# Substitutions in a nanobody against a Thermus DUF3234 protein

The starting design was a 122-residue nanobody (VHH), modelled with its CDR3 loop lying along a strand of the target, a DUF3234 domain-containing protein from Thermus.

Target sequence: MAPDLSGTWYVLEGDPGEHLVVEALGERLSGIWTSRELAEAFLAHHPHLGMRVSALESRALKEAYLRALGMLQVEAVMVDYRPGTHRAQVARVKDLLEEVRRA

Starting design: QVQLQESGGGLVQAGGSLRLSCAASGTIGSIDIMGWYRQAPGKERELVASIKSGGNTYYADSVKGRFTISRDNAKNTVYLQMNSLKPEDTAVYYCAVLVRSRGSRGALYLYWGQGTQVTVSS

Folding the sequences together gives this model.
């Protein structure tokens, strides 16, 4: 079942142009959370990141984020990722960009 | 759901060999990437090796030439052949997979196993 990402996206940002990047299985990934609470919970587990939760409420903001990830060679995101779990839902940046532009 | 079953860990003397296996089962449509991580006491988890469905492989510099990753697509199983083992290879080894689930939407998931202990004695 594909994730429901039609609402507001919550993402982690640091200084301008700085986004969360993690590596899994040789892939570079960032994160999208479907609620501020989930994103804040992730930050609480990683208190030294120096990032904040940003809300992406518009298609323009979502598209800008996805294009910024592409510039960082990040091709996928984990959705609603919770540290310590045995699985994470993943979405491809390319697929999300198509959905955002179509909607 | 997908479940991962790791096996093949154990105690071995330096210079010895072990072969790890990880079988994926459940609602699997396709497996894009399979791989192995390890975590030694007091160290961060590191990617050891991975293999994509097309056969492309990655190896950490510390294991190149000694470890070989392979996969059996019919069994949804990944193997890590570990030769010329050193005490510094001692760690818990974790299987991980990137899986597209079976179904009309084909959701993509990253799964991690519970780990298997490898101990290399000097």
């Amino acid at each position: 079942m594909a994730p429901d990402l039609s609402g507001t996206w919550y993402v982690l940002e640091g200084d301008p142009g700085e986004h969360l990047v993690v590596e899994a299985l040789g892939e570079r990934l960032s994160g999208i959370w479907t609620s501020r609470e989930l994103a804040e919970a992730f930050l609480a587990h990683h208190p030294h990141l120096g990032m904040r939760v940003s809300a992406l409420e518009s298609r323009a903001l979502k598209e800008a984020y996805l294009r910024a990830l592409g510039m960082l060679q990040v091709e996928a995101v984990m959705v609603d990722y919770r540290p310590g779990t045995h699985r994470a839902q993943v979405a491809r940046v390319k697929d999300l960009l198509e959905e955002v532009r179509r909607a | 759901q997908v479940q991962l079953q790791e096996s093949g860990g154990g105690l071995v003397q330096a210079g010895g060999s072990l072969r790890l296996s990880c079988a994926a089962s459940g609602t699997i449509g396709s497996i894009d990437i399979m791989g192995w991580y390890r975590q030694a006491p007091g160290k961060e988890r590191e990617l050891v090796a991975s293999i994509k469905s097309g056969g492309n492989t990655y190896y950490a510099d510390s294991v190149k030439g000694r470890f070989t990753i392979s996969r059996d697509n019919a069994k949804n199983t990944v193997y890590l052949q570990m030769n010329s083992l050193k005490p510094e290879d001692t760690a818990v080894y974790y299987c991980a997979v990137l899986v597209r689930s079976r179904g009309s939407r084909g959701a993509l998931y990253l799964y991690w196993g519970q780990g298997t202990q490898v101990t290399v004695s000097s």

Numbering is sequential along each chain and follows no antibody scheme. Binder residues Leu108, Leu110 and Trp112 formed backbone hydrogen bonds with target Val90, Ala88 and His86, respectively. Nearby, the target's loop residue Leu25 nestled among binder Ile33, Tyr37, Leu47, Ala96 and Leu110. Salt bridges joined binder Asp32 to target Arg92 and binder Lys52 to target Glu27.

Nothing was measured experimentally; all structures and binding effects were computed. Each candidate was built on and compared with the best design so far, called the reference.

## 1. Leu110 to Lys

Leu110 in CDR3 rested against target Leu25 and paired its backbone with Ala88. With lysine there, the predicted interface was far worse than that of the reference. No reliable pose emerged, probably because a charged group is costly to bury among nonpolar side chains. Leucine was kept.

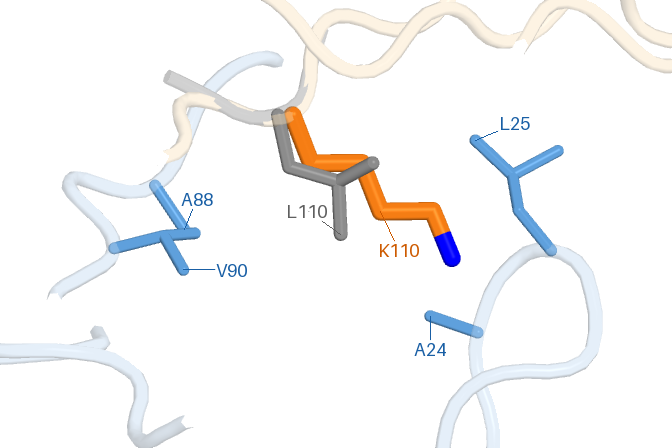
Leu110 to Lys, overlaid on the earlier pose, with the old side chain gray, the new one orange, and target Leu25, Ala88 and Val90 blue. These views use one predicted model apiece and draw its polar contacts as dashes; the text goes by what most predictions agree on, which may be fewer bonds.

## 2. Gly29 to Phe

Gly29 in CDR1 had no consistent contact with the target. With phenylalanine, predicted binding improved greatly, and this candidate became the reference. Phe29 made no lasting contact either, but binder Leu110 gained packing against target Met78 and Val90, while binder Ala107 lost touch with target Met1. The benefit may have been indirect, perhaps through a change in the shape or flexibility of CDR1.

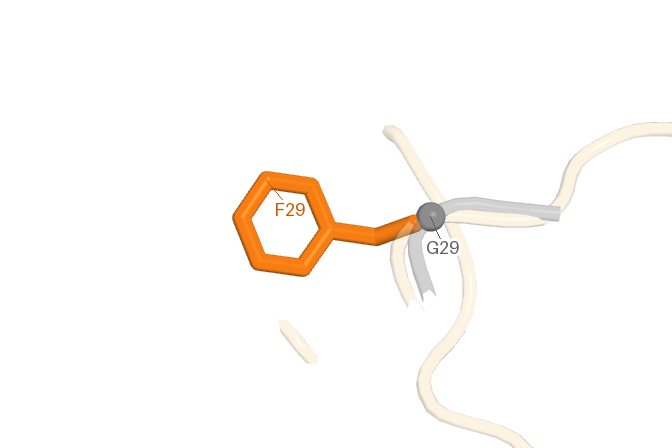
Gly29 to Phe, with no target residue close enough to draw.

## 3. Tyr109 to Asn

Tyr109 in CDR3 lay against Arg87 and Gln89 on the target strand. The asparagine variant's modelled engagement remained about steady, and it was not adopted. Asn109 hydrogen-bonded to target Arg87, while binder Leu110 lost its contact with target Met78. The new polar bond may have roughly offset the lost packing.

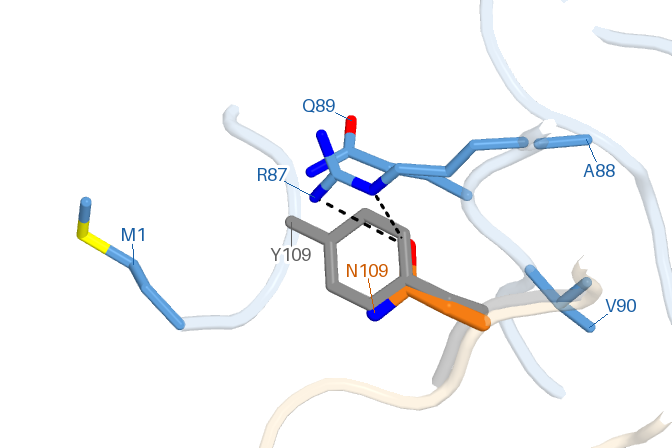
Tyr109 to Asn beside target Arg87 and Gln89.

## 4. Gly35 to Pro and Ala96 to Phe

Gly35 in CDR1 grazed target Leu25, and Ala96 in CDR3 packed against it. The pair was a large predicted loss for binding and was discarded. The nanobody could not be placed with confidence. Phenylalanine may have crowded the space for Leu25, or proline may have strained the binder's backbone, but their effects were not separated.

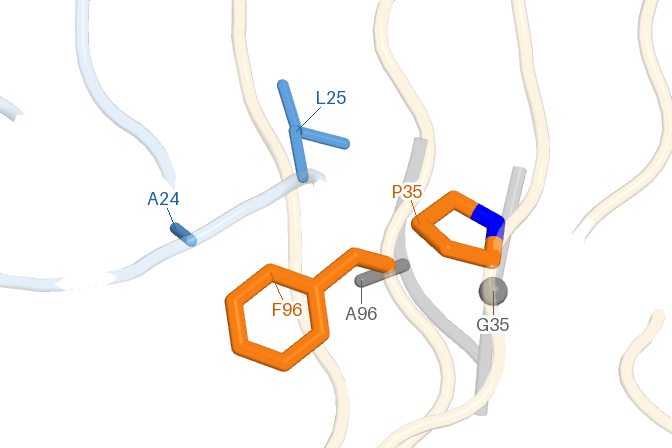
Gly35 to Pro and Ala96 to Phe near target Ala24 and Leu25.

## 5. Asp32 to Glu and Gly106 to Asn

Asp32 in CDR1 formed a salt bridge with target Arg92, whereas Gly106 in CDR3 had no regular partner. The computed interface was better than that of the reference, and both substitutions were carried forward. Glu32 kept the bridge, and Asn106 made no stable contact. The longer acid might have reached Arg92 more comfortably, although either substitution could have supplied the gain.

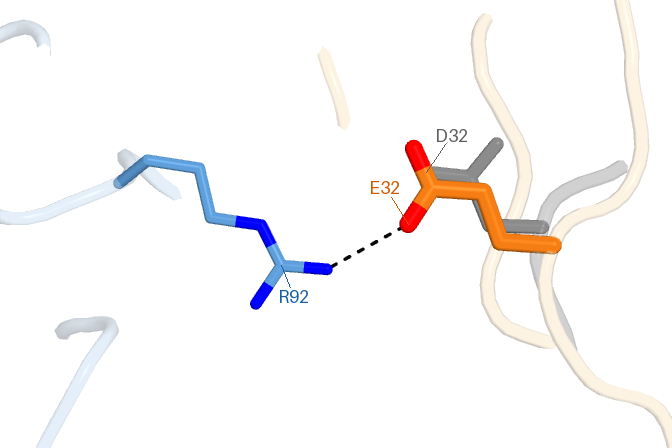
Asp32 to Glu beside target Arg92.

## 6. Thr57 to Ile and Ser104 to Val

Neither Thr57 in CDR2 nor Ser104 in CDR3 touched the target consistently. Predicted binding held about steady, so the reference stayed. The replacements also found no lasting partners, suggesting that their added nonpolar surface had nothing on the target to cover.

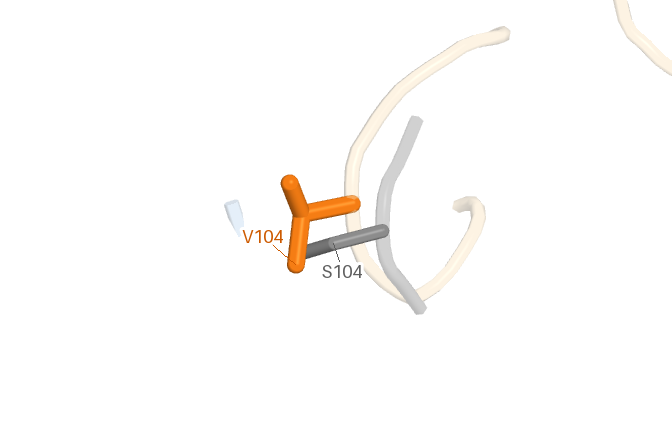
Ser104 to Val, with no target residue within drawing range.

## 7. Arg105 to Gln and Leu110 to Pro

In CDR3, Arg105 leaned on target Ala2. Leu110 by now touched target Ala24, Leu25, Met78 and Val90, besides its backbone bond to Ala88. The variant's predicted engagement faded sharply, and it was dropped. No dependable pose was found. Proline lacks the amide hydrogen used in strand pairing, making it a plausible cause, though removing Arg105 may also have mattered.

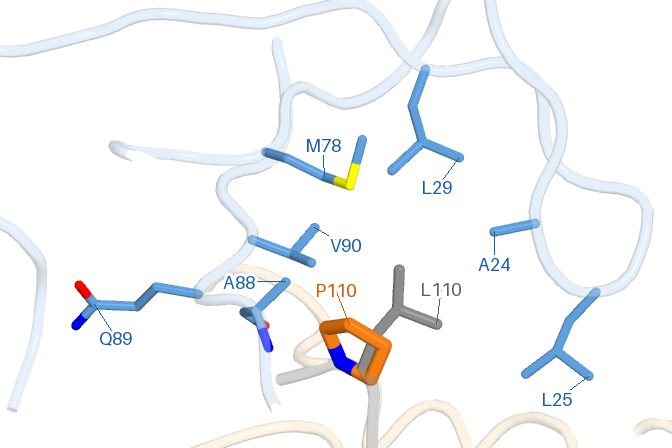
Leu110 to Pro, overlaid on the earlier pose near target Leu25, Met78, Ala88 and Val90.

## 8. Gly35 to Ile

Binder Gly35 made only glancing contact with target Leu25. Isoleucine was a large loss for computed binding and was rejected. The complex had no well-defined arrangement. Glycine's value probably lay in the room it left, which a branched side chain would take from Leu25 or from neighboring binder residues.

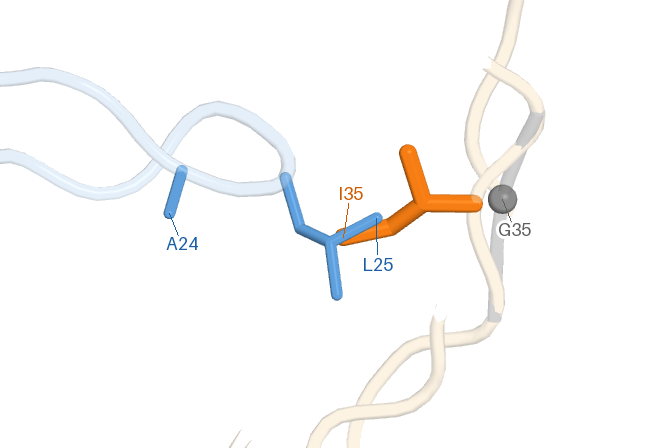
Gly35 to Ile, overlaid on the earlier pose beside target Ala24 and Leu25.

## 9. Val97 to Arg, Tyr109 to Leu and Leu110 to Val

Within CDR3, Val97 brushed target Leu25, Tyr109 lay on Arg87 and Gln89, and Leu110 covered the nonpolar patch around Met78. The modelled interface was far worse than that of the reference, and none of the three was kept. The pose was uncertain. Valine may have been too short for the patch, or arginine disruptive near Leu25, but no single cause was isolated.

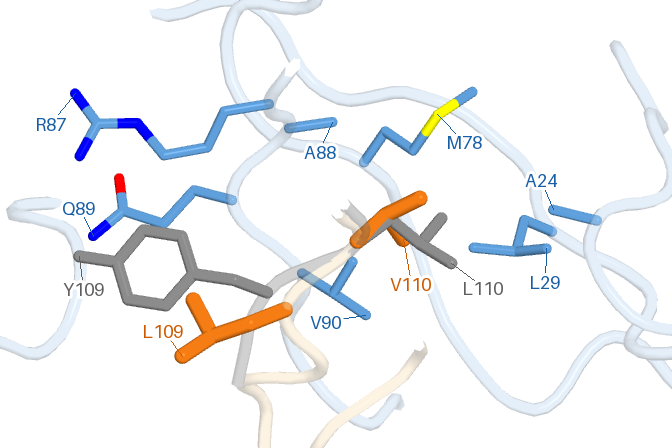
Tyr109 to Leu and Leu110 to Val, overlaid on the earlier pose near target Met78, Arg87, Gln89 and Val90.

## 10. Ala96 to Val and Leu110 to Gln

Binder Ala96 and Leu110 both helped enclose target Leu25. Predicted binding deteriorated severely against the reference, which was retained. No convincing binding geometry remained. Glutamine would bring a polar amide into a hydrophobic patch and valine would add bulk beside Leu25, so either could have been responsible.

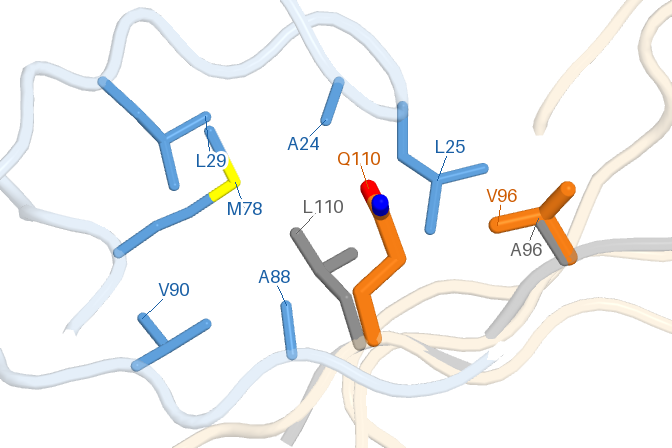
Ala96 to Val and Leu110 to Gln, overlaid on the earlier pose near target Leu25, Met78 and Val90.

## 11. Lys52 to Arg and Leu110 to Phe

Lys52 in CDR2 paired with target Glu27, while Leu110 occupied the target's nonpolar patch. The variant's engagement was predicted to remain about the same, and the reference was unchanged. Arg52 preserved the salt bridge. Phe110 kept leucine's contacts, including the backbone bond, and also reached target Leu29. The patch apparently had room for a larger hydrophobic residue, though the pair brought no net benefit.

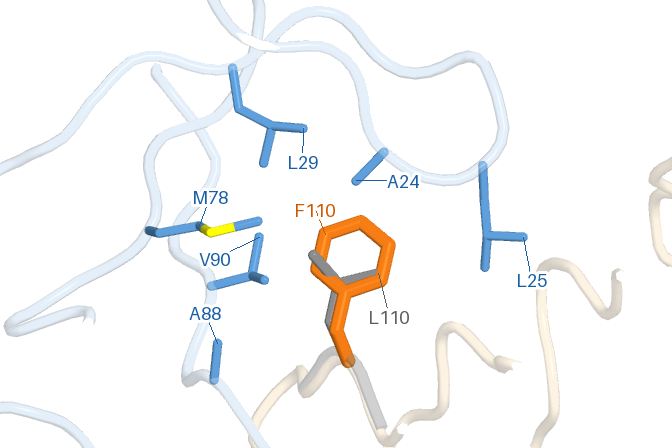
Leu110 to Phe among target Ala24, Leu25, Leu29, Met78, Ala88 and Val90.

## 12. Gly54 to Arg, Arg100 to Glu and Tyr111 to Val

Gly54 in CDR2 had no persistent contact. In CDR3, Arg100 sat near the similarly charged target Arg92, and Tyr111 rested on Arg87. Together the substitutions were a predicted gain for binding, giving a new reference.

Arg54 found no steady partner, Glu100 lightly touched target Arg92, and Val111 skimmed His86 and Arg87. Binder Trp112 lost its packing with target Ala88. Since packing decreased, relief of charge repulsion was a plausible explanation, but Glu100 was never tested alone.

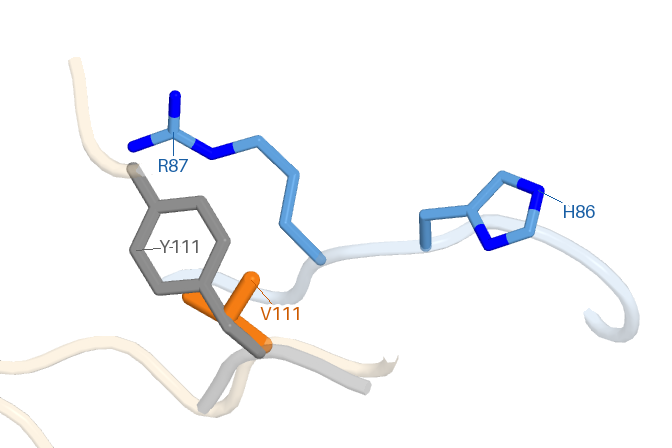
Tyr111 to Val beside target His86 and Arg87.

## 13. Ser104 to Val

Binder Ser104 still had no settled contact with the target. With valine, the predicted interface was about equal to that of the reference, so serine stayed. Val104 also lacked a partner, as in candidate 6. A hydrogen bond that the reference's Tyr109 made to target Gln89 disappeared, apparently at little cost.

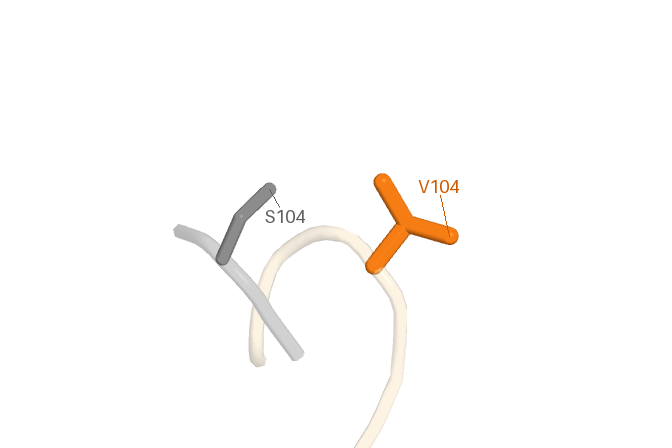
Ser104 to Val, with the old binder overlaid on the new pose and no target residue near enough to show.

## 14. Glu32 to Gly

Binder Glu32 held the salt bridge to target Arg92. With glycine, computed binding deteriorated, and glutamate was retained. Gly32 made no sustained contact, and binder Tyr109 exchanged its hydrogen bond to target Gln89 for one to Arg87. Losing the charge pair was the likeliest reason, possibly compounded by a looser CDR1.

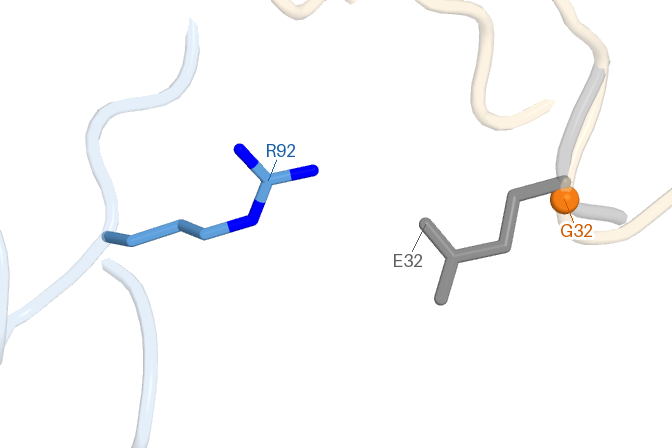
Glu32 to Gly near target Arg92.

## 15. Ile33 to Phe, Leu98 to Trp and Val111 to Ile

Ile33 in CDR1 packed against target Leu25 and Glu27. In CDR3, Leu98 only brushed target Leu25 and Val90, as Val111 did His86 and Arg87. The variant's modelled engagement weakened greatly, and it was set aside.

Phe33 kept the same partners, Trp98 pressed against target Glu27, Leu29, Ala76 and Val90, and Ile111 met Arg87. However, binder Glu32 lost its bridge to target Arg92. The two bulky rings may have shifted CDR1, costing more than their packing returned.

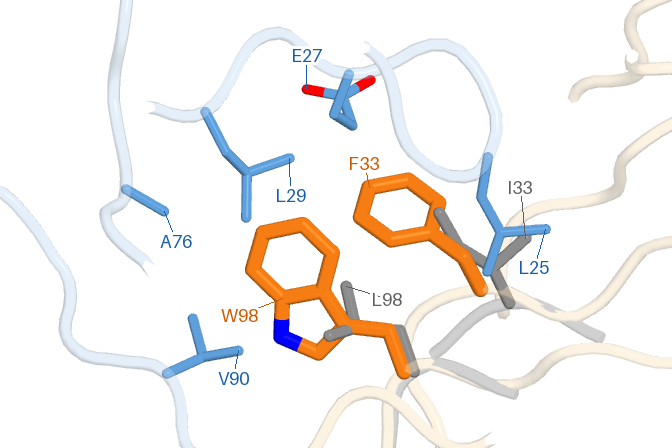
Ile33 to Phe and Leu98 to Trp among target Leu25, Glu27, Leu29, Ala76 and Val90.

## 16. Ala107 to Leu

Ala107 in CDR3 touched Met1 at the target's N terminus. Leucine was a loss for predicted binding and was not kept. It reached both Met1 and Ala2, while binder Tyr109 lost its hydrogen bond to target Gln89. That bond had also vanished without penalty in candidate 13, so the contacts did not readily explain this result.

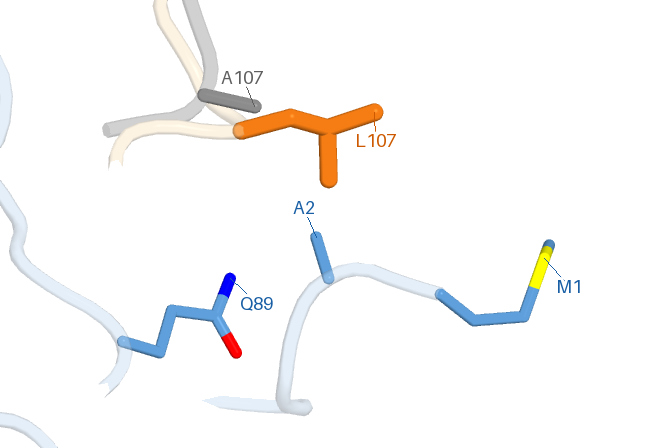
Ala107 to Leu near target Met1, Ala2 and Gln89.

## 17. Val111 to Ile

Binder Val111 just reached target His86 and Arg87. With isoleucine, the computed interface roughly matched that of the reference, and valine remained. Ile111 packed more fully against Arg87, which evidently added little. This also suggested that the loss in candidate 15 came from one or both aromatic substitutions.

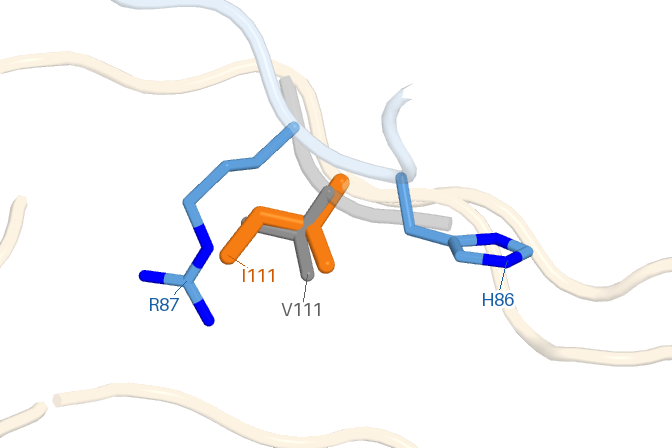
Val111 to Ile beside target His86 and Arg87.

## 18. Leu108 to Asn and Tyr109 to His

Binder Leu108 paired its backbone with target Val90 and packed against Val90 and Arg92. Tyr109 lay on target Arg87 and Gln89, hydrogen-bonding to Gln89 and the Met1 backbone. Predicted binding declined against the reference, and neither substitution was kept.

Asn108 retained the Val90 contacts and added a backbone hydrogen bond to Gln89, but left Arg92. His109 packed against and hydrogen-bonded to Arg87 and Gln89, while both it and binder Ala107 lacked contact with target Met1. The new polar bonds apparently did not compensate for these losses.

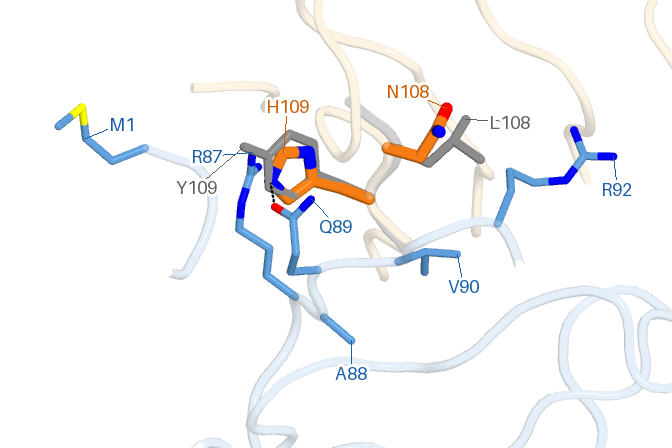
Leu108 to Asn and Tyr109 to His near target Met1, Arg87, Gln89, Val90 and Arg92.

## 19. Tyr109 to His and Val111 to Glu

Binder Tyr109 spanned target Met1, Arg87 and Gln89, while Val111 grazed His86 and Arg87. The variant's engagement was predicted to fade, so the reference stood. Glu111 packed against Arg87 and formed a salt bridge with it, but His109 kept only the Arg87 packing. The lost tyrosine contacts, or the cost of stripping water from glutamate, may have outweighed the new bridge.

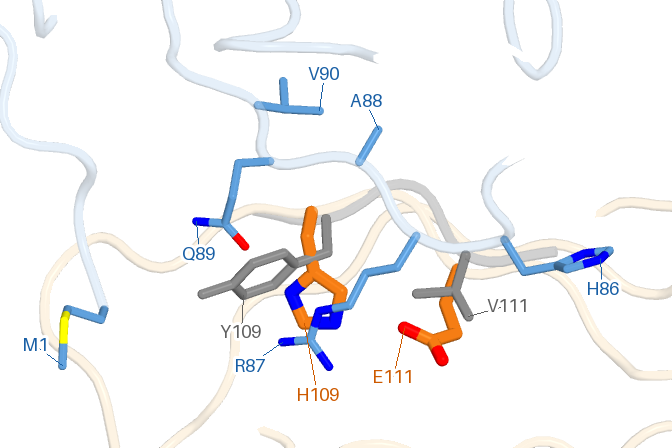
Tyr109 to His and Val111 to Glu near target Met1, His86, Arg87 and Gln89.

## The final design and what the target favors

Candidate 12 was the best overall, with a confidently modelled interface and far better predicted binding than the start. It carried Gly29 to Phe, Asp32 to Glu, Gly54 to Arg, Arg100 to Glu, Gly106 to Asn and Tyr111 to Val.

Final sequence: QVQLQESGGGLVQAGGSLRLSCAASGTIFSIEIMGWYRQAPGKERELVASIKSRGNTYYADSVKGRFTISRDNAKNTVYLQMNSLKPEDTAVYYCAVLVESRGSRNALYLVWGQGTQVTVSS

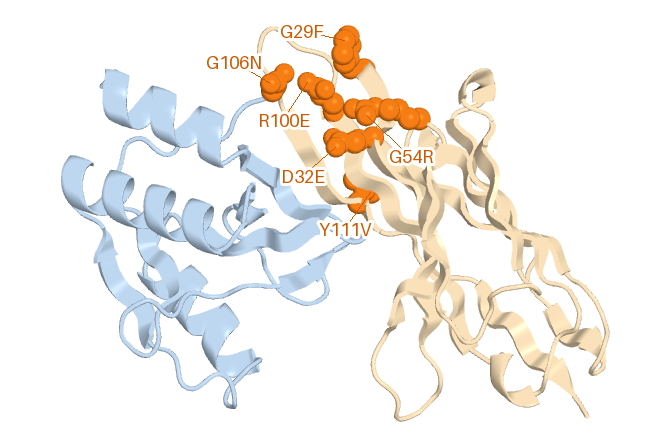
The whole final complex, with the target pale blue, the binder pale orange and side chains that differ from the start as orange spheres.

The predictions favored a binder that paired its backbone at positions 108, 110 and 112 with target Val90, Ala88 and His86, and enclosed target Leu25 with Ile33, Tyr37, Leu47 and Ala96. Binder position 110 suited a sizable hydrophobic residue, leucine or phenylalanine, while glycine at 35 and probably alanine at 96 left room for Leu25. Near target Arg92, they favored an acid at binder position 32 and possibly the removal of positive charge at 100. Phe29 helped greatly without steady contact, and Ala107, Leu108 and Tyr109 were worth retaining, although asparagine was tolerated at 109.

The predictions argued against charge at binder position 110, bulk at 35 or 107, and loss of the acid at 32. Less directly, combined substitutions counted against proline, valine or glutamine at 110, paired aromatic rings at 33 and 98, and histidine at 109. Extra contacts were not enough to improve predicted binding when existing ones were given up to make them.